Improving a nanobody against a Bradyrhizobium CdiI immunity protein domain

The starting design was a 126-residue nanobody that sat against a mostly helical face of its target, a CdiI immunity protein domain-containing protein from Bradyrhizobium. All structures and binding effects here were inferred by computation, not observed in experiments.

Target sequence, possibly one domain of the protein: MTEPVRPIIHEVEAAARALFKAGQFRHWWPEFTKTYDELASTDPIGKSEFDGIVEQVLIAASEARSNRKV

Starting binder: EVQLVESGGGVVQPGGSLRLSCAASGFTSSLGGMYWYRQAAGIERELIASIFSSGRTKYVDSVKGRFTISRDNSENTMYLQMNSLRAEDTGLYYCARAELFGFLFSPPGDDDYLYWGQGTLVTVSS

Co-folded model of the target and the binder:
């Protein structure tokens, strides 16, 4: 199987969870009382906005990895 | 200034089709998702279709298979193709969009971080 440019959903969610946790711990945004895992039910639009950005980061990383061979 | 302008609404017979457009301008980034909501008389506005910066889409069950959301190459115009229209699809259709990371910097609330268009009316009647 060729490595897809678009990561699969639980790769995106694993990366998003880690980034969200880091941002909360480091206070990158105002105090936010919900965890990443609560967003699916409490703010599904917000979750999807965050995940979409993380997915774009993962696509860029995948493209960079593919370009090493050239 | 941020602006969202819907177009393409109109009157159509049951079973017919319409294509709605939403042109966005003034946003700081093209990376935000774009959304279609609809509001029938006497009912709260409901989210019906989403397209995210990643290209992923989501739909409510009542429109799955009949409606298709898409986004042009500029990522500033979004479309809603509506097929197999029913009387219950009648309502005011709004597009919405967030600034990048808007939900993280807004007070708690369903749509405090979304910008809205003025709406375009869709009427499905015989």
């Amino acid at each position: 199987m060729t490595e897809p440019v678009r990561p699969i959903i639980h790769e995106v969610e694993a990366a998003a969870r880690a980034l969200f946790k880091a941002g909360q711990f480091r206070h990158w945004w105002p105090e936010f009382t919900k965890t990443y895992d609560e967003l699916a039910s409490t703010d599904p639009i917000g979750k999807s906005e965050f995940d979409g950005i993380v997915e774009q980061v993962l696509i860029a990383a995948s493209e960079a990895r593919s370009n090493r061979k050239v | 200034e941020v602006q969202l302008v819907e177009s393409g609404g109109g009157v159509v017979q049951p079973g017919g089709s319409l294509r709605l457009s939403c042109a966005a301008s003034g946003f700081t980034s093209s990376l935000g998702g774009m959304y279609w909501y609809r509001q029938a008389a006497g009912i709260e506005r409901e989210l019906i279709a989403s397209i995210f910066s990643s290209g992923r889409t989501k739909y409510v069950d009542s429109v799955k298979g009949r409606f298709t959301i898409s986004r042009d190459n500029s990522e500033n115009t979004m479309y809603l193709q509506m097929n197999s229209l029913r009387a219950e699809d009648t309502g005011l259709y709004y597009c919405a969009r967030a600034e990048l990371f808007g939900f993280l910097f807004s007070p708690p609330g369903d749509d405090d971080y979304l910008y809205w268009g003025q709406g375009t009316l869709v009427t499905v009647s015989s």

Numbering runs sequentially along each chain and follows no antibody scheme. The binder's CDR3 laid a hydrophobic stretch of L100, F101, F103, L104 and F105 over target F20, W29, P30, L39, G46, F50 and I53. In CDR1, Y35 and the backbone of G33 hydrogen bonded to target E49, while binder Y35, L47 and Y113 gathered around target I45. In CDR2, F52 rested on target S48, and binder S53 and S54 made backbone hydrogen bonds with target Q56 and R6, respectively. Each round began from the best design so far, called the parent sequence.

Round 1 combined G33L and S54R, which in silico lowered affinity for the target. In the parent sequence, G33 had bonded to target E49, and S54 had bonded to target R6 while resting on target E55. The variant could not be placed reliably. Leucine may have crowded the interface, or arginine may have been repelled by target R6.

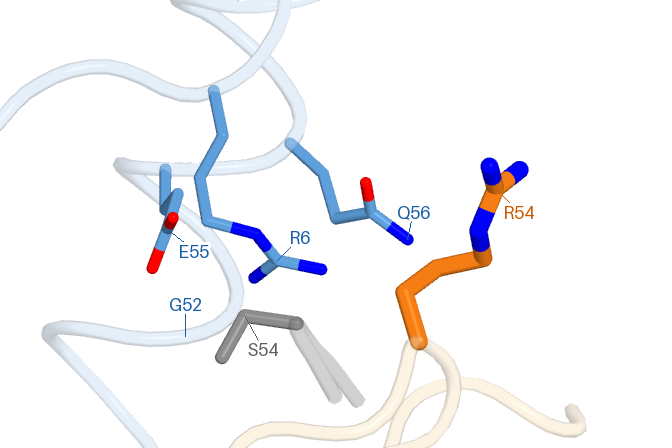
S54R overlaid on the parent's pose, with the old side chain gray, the new one orange, and target R6, G52, E55 and Q56 blue. Dashes in these pictures mark polar contacts in a single prediction; the description keeps to bonds found in a majority of the models.

In round 2, incorporating F101V, F103Y and Y113L was predicted to reduce affinity. Binder F101 had covered target F50 and I53, binder F103 had lain on target L39, G46 and F50, and binder Y113 had met target I45. No dependable complex emerged, so lost aromatic packing was only a plausible explanation.

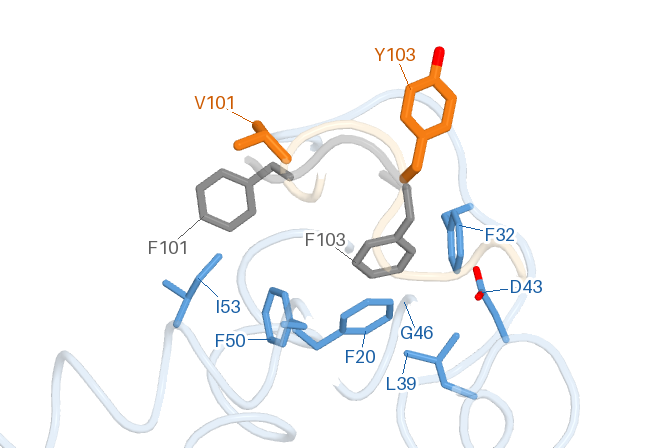
F103Y and F101V overlaid on the parent's pose, near target L39, G46, F50 and I53.

With G33K in round 3, the binder likely ranked below the parent sequence. Lysine might seem a natural partner for target E49, which the glycine backbone had bonded to, but the model found no convincing placement. The position probably lacked room for a long side chain, even one of complementary charge.

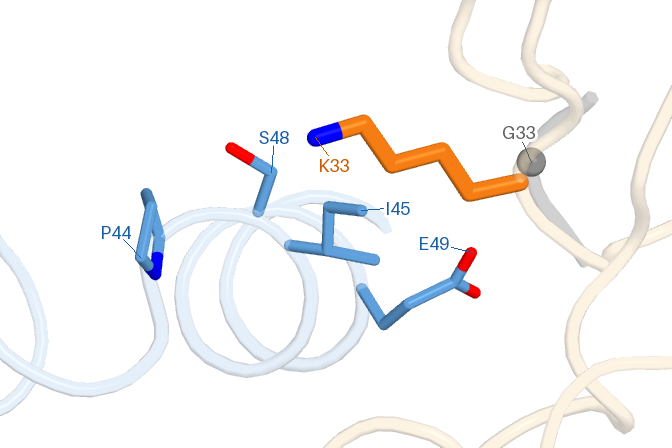
G33K overlaid on the parent's pose, near target I45, S48 and E49.

Round 4 paired Y35N with Y113E and was computed to bind worse than the parent sequence. Both tyrosines had leaned on target I45, and binder Y35 had also bonded to target E49. The new geometry was uncertain, but asparagine has a shorter reach, and glutamate would bring negative charge toward an acidic surface.

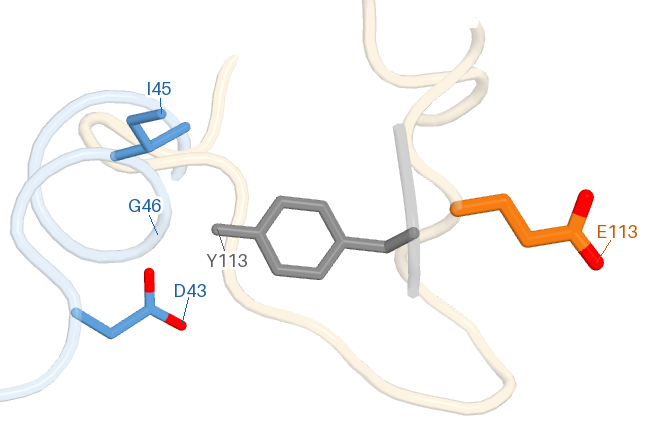
Y113E overlaid on the parent's pose, near target D43, I45 and G46.

Engineered into the parent sequence in round 5, F103R and F105K tightened predicted binding. Binder R103 stayed on target G46 but traded target L39 and F50 for a salt bridge with target D43. Binder K105 only grazed the target loop where phenylalanine had packed against W29 and P30. Meanwhile, binder F101 gained target W28 and W29, and binder F52 gained target E49. The acidic patch seemed to suit arginine, although this round could not divide the credit. Both substitutions were carried forward.

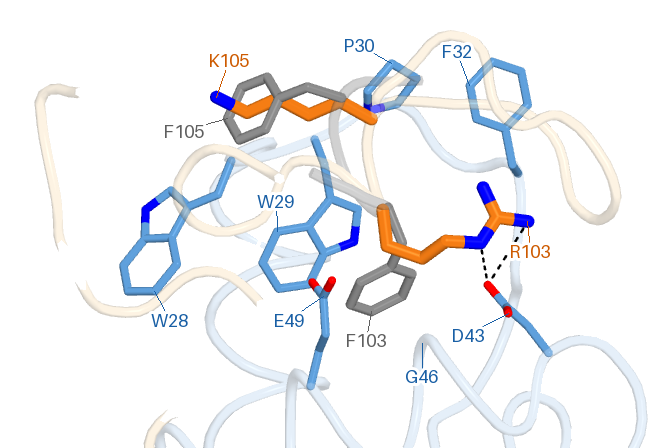
F103R and F105K with target W29, P30, D43 and G46.

The round 6 variant, carrying R56A, R103N and P107D, was modelled to engage the target far less strongly than the parent sequence did. It removed the arginines that had formed salt bridges with target E55 and D43, along with the proline resting on target F32. No reliable pose remained. Shedding positive charge and adding negative charge probably suited this acidic face poorly.

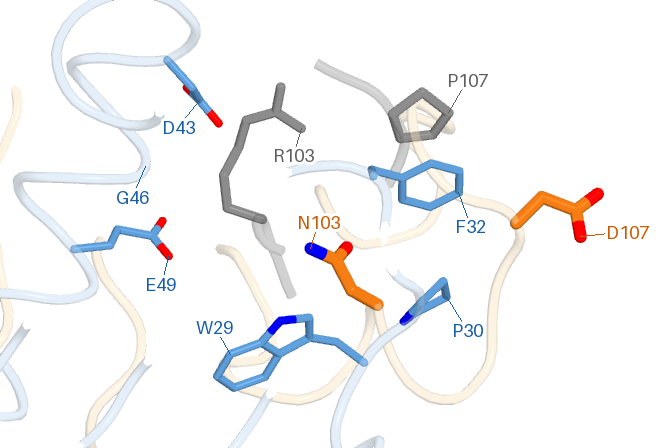
R103N and P107D overlaid on the parent's pose, near target F32, D43 and E49.

Round 7 tried F52L alone, which lowered affinity in silico. The ring had spanned target I45, S48 and E49, whereas leucine touched target S48 and G52. Binder S53 lost its hydrogen bonds to the backbone of target G52 and I53, and new contacts from binder S54 and R56 to target E55 apparently did not compensate. A flat ring seemed the better fit along this helix.

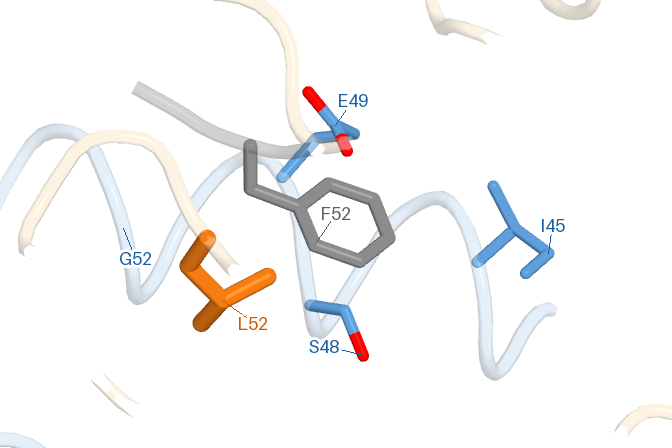
F52L with target I45, S48, E49 and G52.

Incorporating Y35F, S54T and Y113G in round 8 was expected to reduce affinity sharply. Phenylalanine lacked the hydroxyl that had bonded to target E49, threonine added a branch where serine had fitted against target G52 and E55, and glycine removed a ring that had only skimmed target I45 and E49. The variant had no clear placement, and no single cause could be identified.

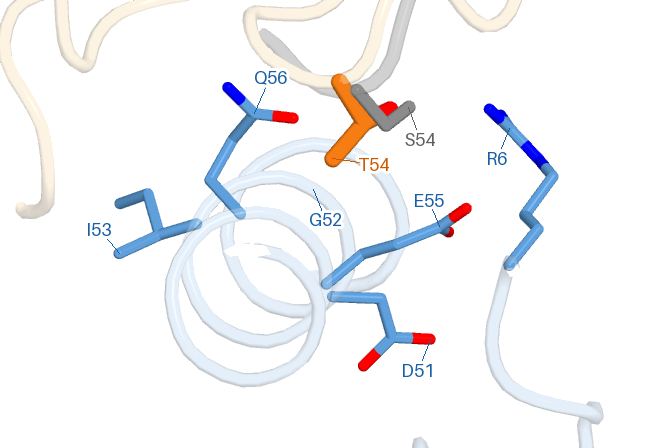
S54T overlaid on the parent's pose, near target R6, G52 and E55.

With only Y35V in round 9, the binder was predicted to rank far below the parent sequence, and its position on the target became uncertain. Valine could not replace the hydrogen bond to target E49 and was probably too short to reach target I45. This isolated the tyrosine's importance without separating ring from hydroxyl.

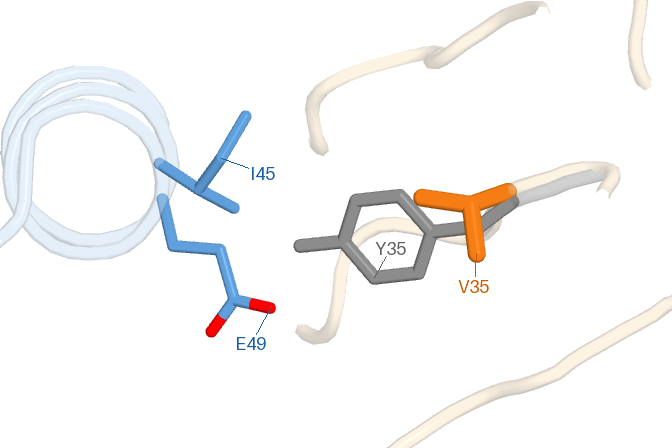
Y35V overlaid on the parent's pose, near target I45 and E49.

Round 10 brought G33A, G55Y and S106R, computed together to bind better than the parent sequence. Binder G55 had made no lasting contact, but Y55 lay against target R6 and I59 and made a backbone hydrogen bond with that arginine. Binder A33 only brushed target E49, losing the glycine's hydrogen bond, and binder R106 stayed as marginal to target F32 as serine had been. Binder S53 gained a hydrogen bond to target E55, while binder Y35 and L47 left target I45. The new tyrosine looked like the main contributor, though it was not tested alone. All three substitutions were kept.

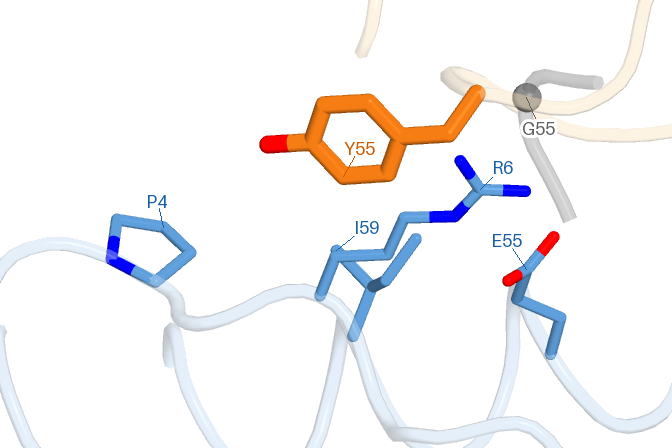
G55Y with target P4, R6, E55 and I59, the old binder overlaid on the new pose.

Engineered into that parent sequence in round 11, the reversions Y55G and K105F greatly loosened modelled binding. Glycine gave up target R6 and I59, while phenylalanine covered target W29 and P30, where lysine had by then settled on W29. Binder F101 lost target W29, and binder S53 lost target E55. The restored ring evidently could not offset these losses, and may have competed with F101 for the tryptophan.

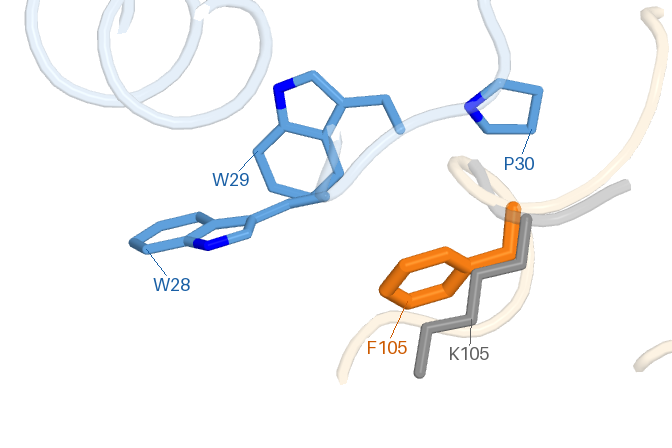
K105F with target W28, W29 and P30.

The A98G variant in round 12 was predicted to engage the target more strongly than the parent sequence did. Alanine had scarcely reached target E49, and glycine made no persistent contact, so the contacts did not explain the gain. Extra room or flexibility at the base of CDR3 was one possibility. A98G joined the parent sequence.

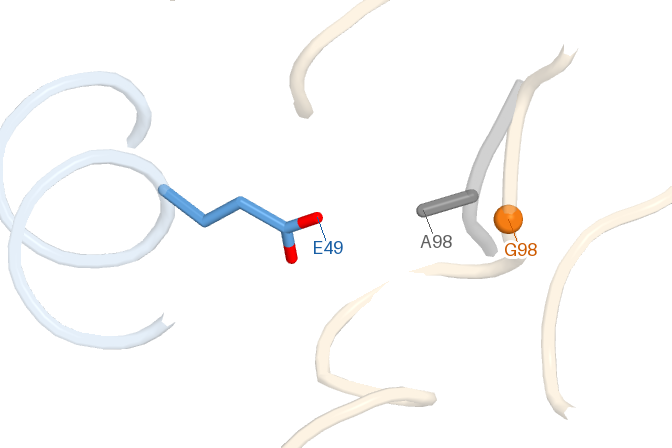
A98G with target E49.

In round 13, A33G and Y55G lowered affinity in silico. Binder A33 had by then packed against target E49, and glycine restored the backbone hydrogen bond there. However, the tyrosine's contacts with target R6 and I59 vanished, as did those of binder L31 with target V57 and binder G32 with target Q56. Alongside round 11, this supported a role for Y55, though neither round isolated it.

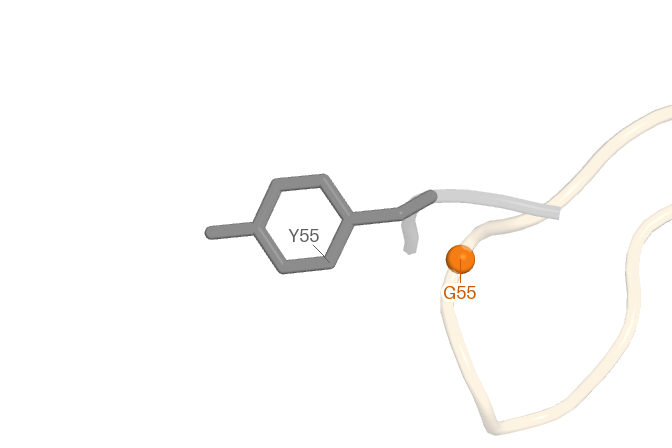
Y55G, with the old binder overlaid on the new pose and no target residue near enough to draw.

Incorporating Y113A in round 14 was predicted to reduce affinity severely. Binder Y113, originally on target I45, had come to pack against and hydrogen bond with target E49, and alanine did neither. Binder F101 also lost its packing with target W28, as did binder R103 with target D43, suggesting that the tyrosine helped position the rest of CDR3.

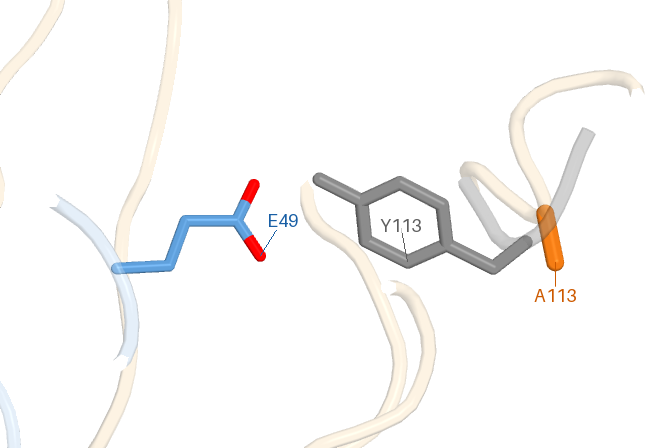
Y113A with target E49.

With G109Y in round 15, the binder likely ranked below the parent sequence. Glycine had been just within reach of target D43, and tyrosine found no stable partner. The contacts offered little explanation, although the loop may have needed glycine's backbone freedom.

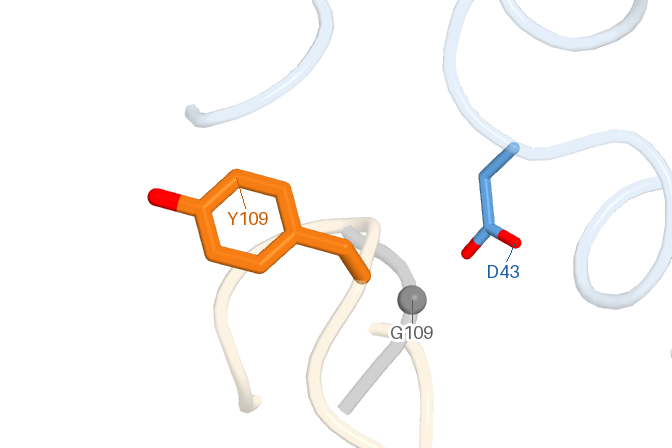
G109Y with target D43.

Round 16 tested R103I, computed to bind much worse than the parent sequence. Isoleucine still packed against target I45 and E49 and added target G46, but lost both the packing and the salt bridge with target D43. As a lone substitution, it gave the clearest evidence that hydrophobic contact could not stand in for that charge pair.

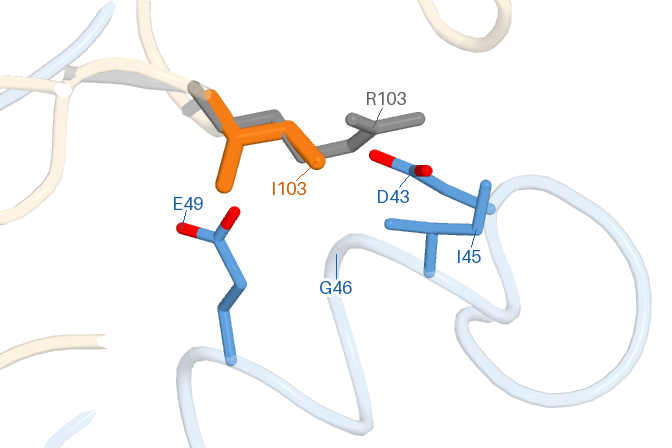
R103I with target D43, I45, G46 and E49.

Introduced together in round 17, P107E and Y113H markedly loosened predicted binding. Proline had rested on target F32 and tyrosine had bonded to target E49, but the variant gave no trustworthy pose. Histidine may have been too short to keep the bond, and glutamate would have made the loop both less rigid and more acidic.

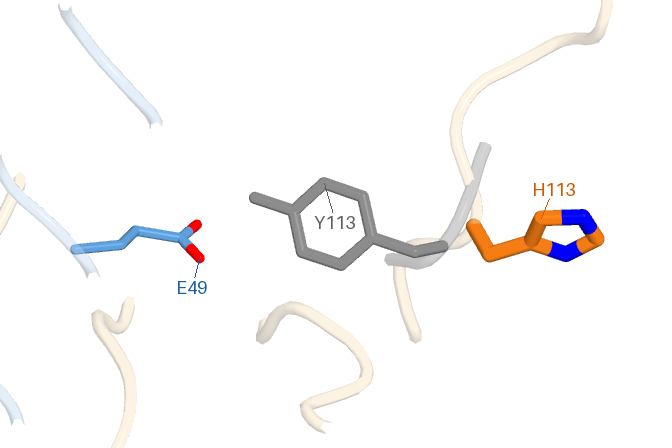
Y113H overlaid on the parent's pose, near target E49.

The round 18 variant, with Y35P, P107T and G109S, was modelled to engage the target far less strongly than the parent sequence did. None of the new residues held a contact, so the tyrosine's bond to target E49 and the old proline's packing on target F32 were gone. Binder L31 also left target V57. Proline at position 35 may additionally have disturbed the binder's strand.

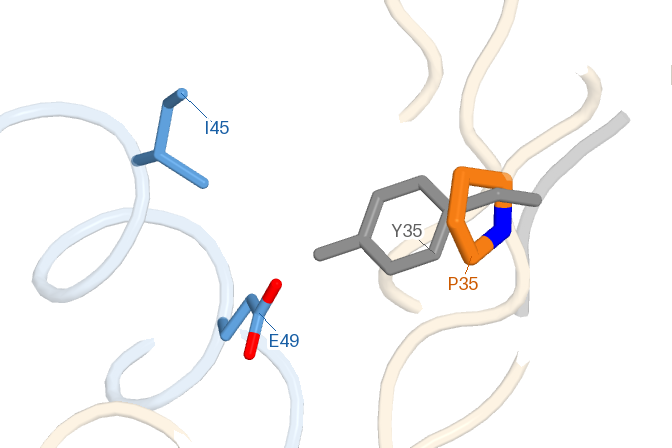
Y35P with target I45 and E49.

In round 19, Y35L, R103Y and R106S lowered affinity steeply in silico, leaving no credible placement. Leucine could not supply the hydrogen bond to target E49, nor tyrosine the salt bridge to target D43. Those losses seemed likelier causes than that of binder R106, which had only grazed target F32.

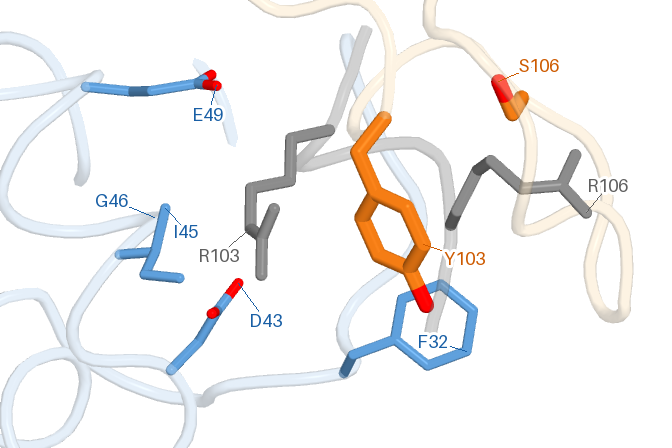
R103Y and R106S overlaid on the parent's pose, near target F32, D43 and E49.

The best design overall came from round 12 and carried G33A, G55Y, A98G, F103R, F105K and S106R. It was predicted to bind far better than the starting design, with moderate confidence in the modelled interface.

Final binder: EVQLVESGGGVVQPGGSLRLSCAASGFTSSLGAMYWYRQAAGIERELIASIFSSYRTKYVDSVKGRFTISRDNSENTMYLQMNSLRAEDTGLYYCARGELFGRLKRPPGDDDYLYWGQGTLVTVSS

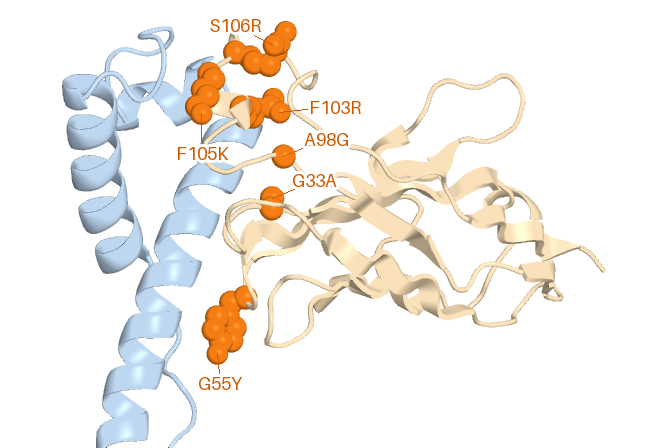
The final complex, with the target pale blue, the binder pale orange, and side chains that differ from the start as orange spheres.

Taken together, the predictions favored a binder that met the target's acidic residues with hydrogen bond donors and positive charge. That meant tyrosines at binder positions 35 and 113 for target E49, and arginine at 103 for target D43, each supported by a single substitution. Binder S53 and R56 served target E55, though neither was tested alone. The target's hydrophobic patch of F20, W28, W29, F50 and I53 stayed covered by binder L100, F101 and L104, while binder F52 fared better than leucine over target S48 and E49.

The predictions also favored glycine at binder positions 98 and 109. On the less direct evidence of combined substitutions, they favored tyrosine at 55 against target R6 and I59, lysine at 105 beside target W29, and proline at 107 on target F32. The things to avoid in the binder were a side chain much larger than alanine at 33, any shortening of Y35 or Y113, a neutral residue in place of R103 and, more tentatively, added acidic residues in CDR3.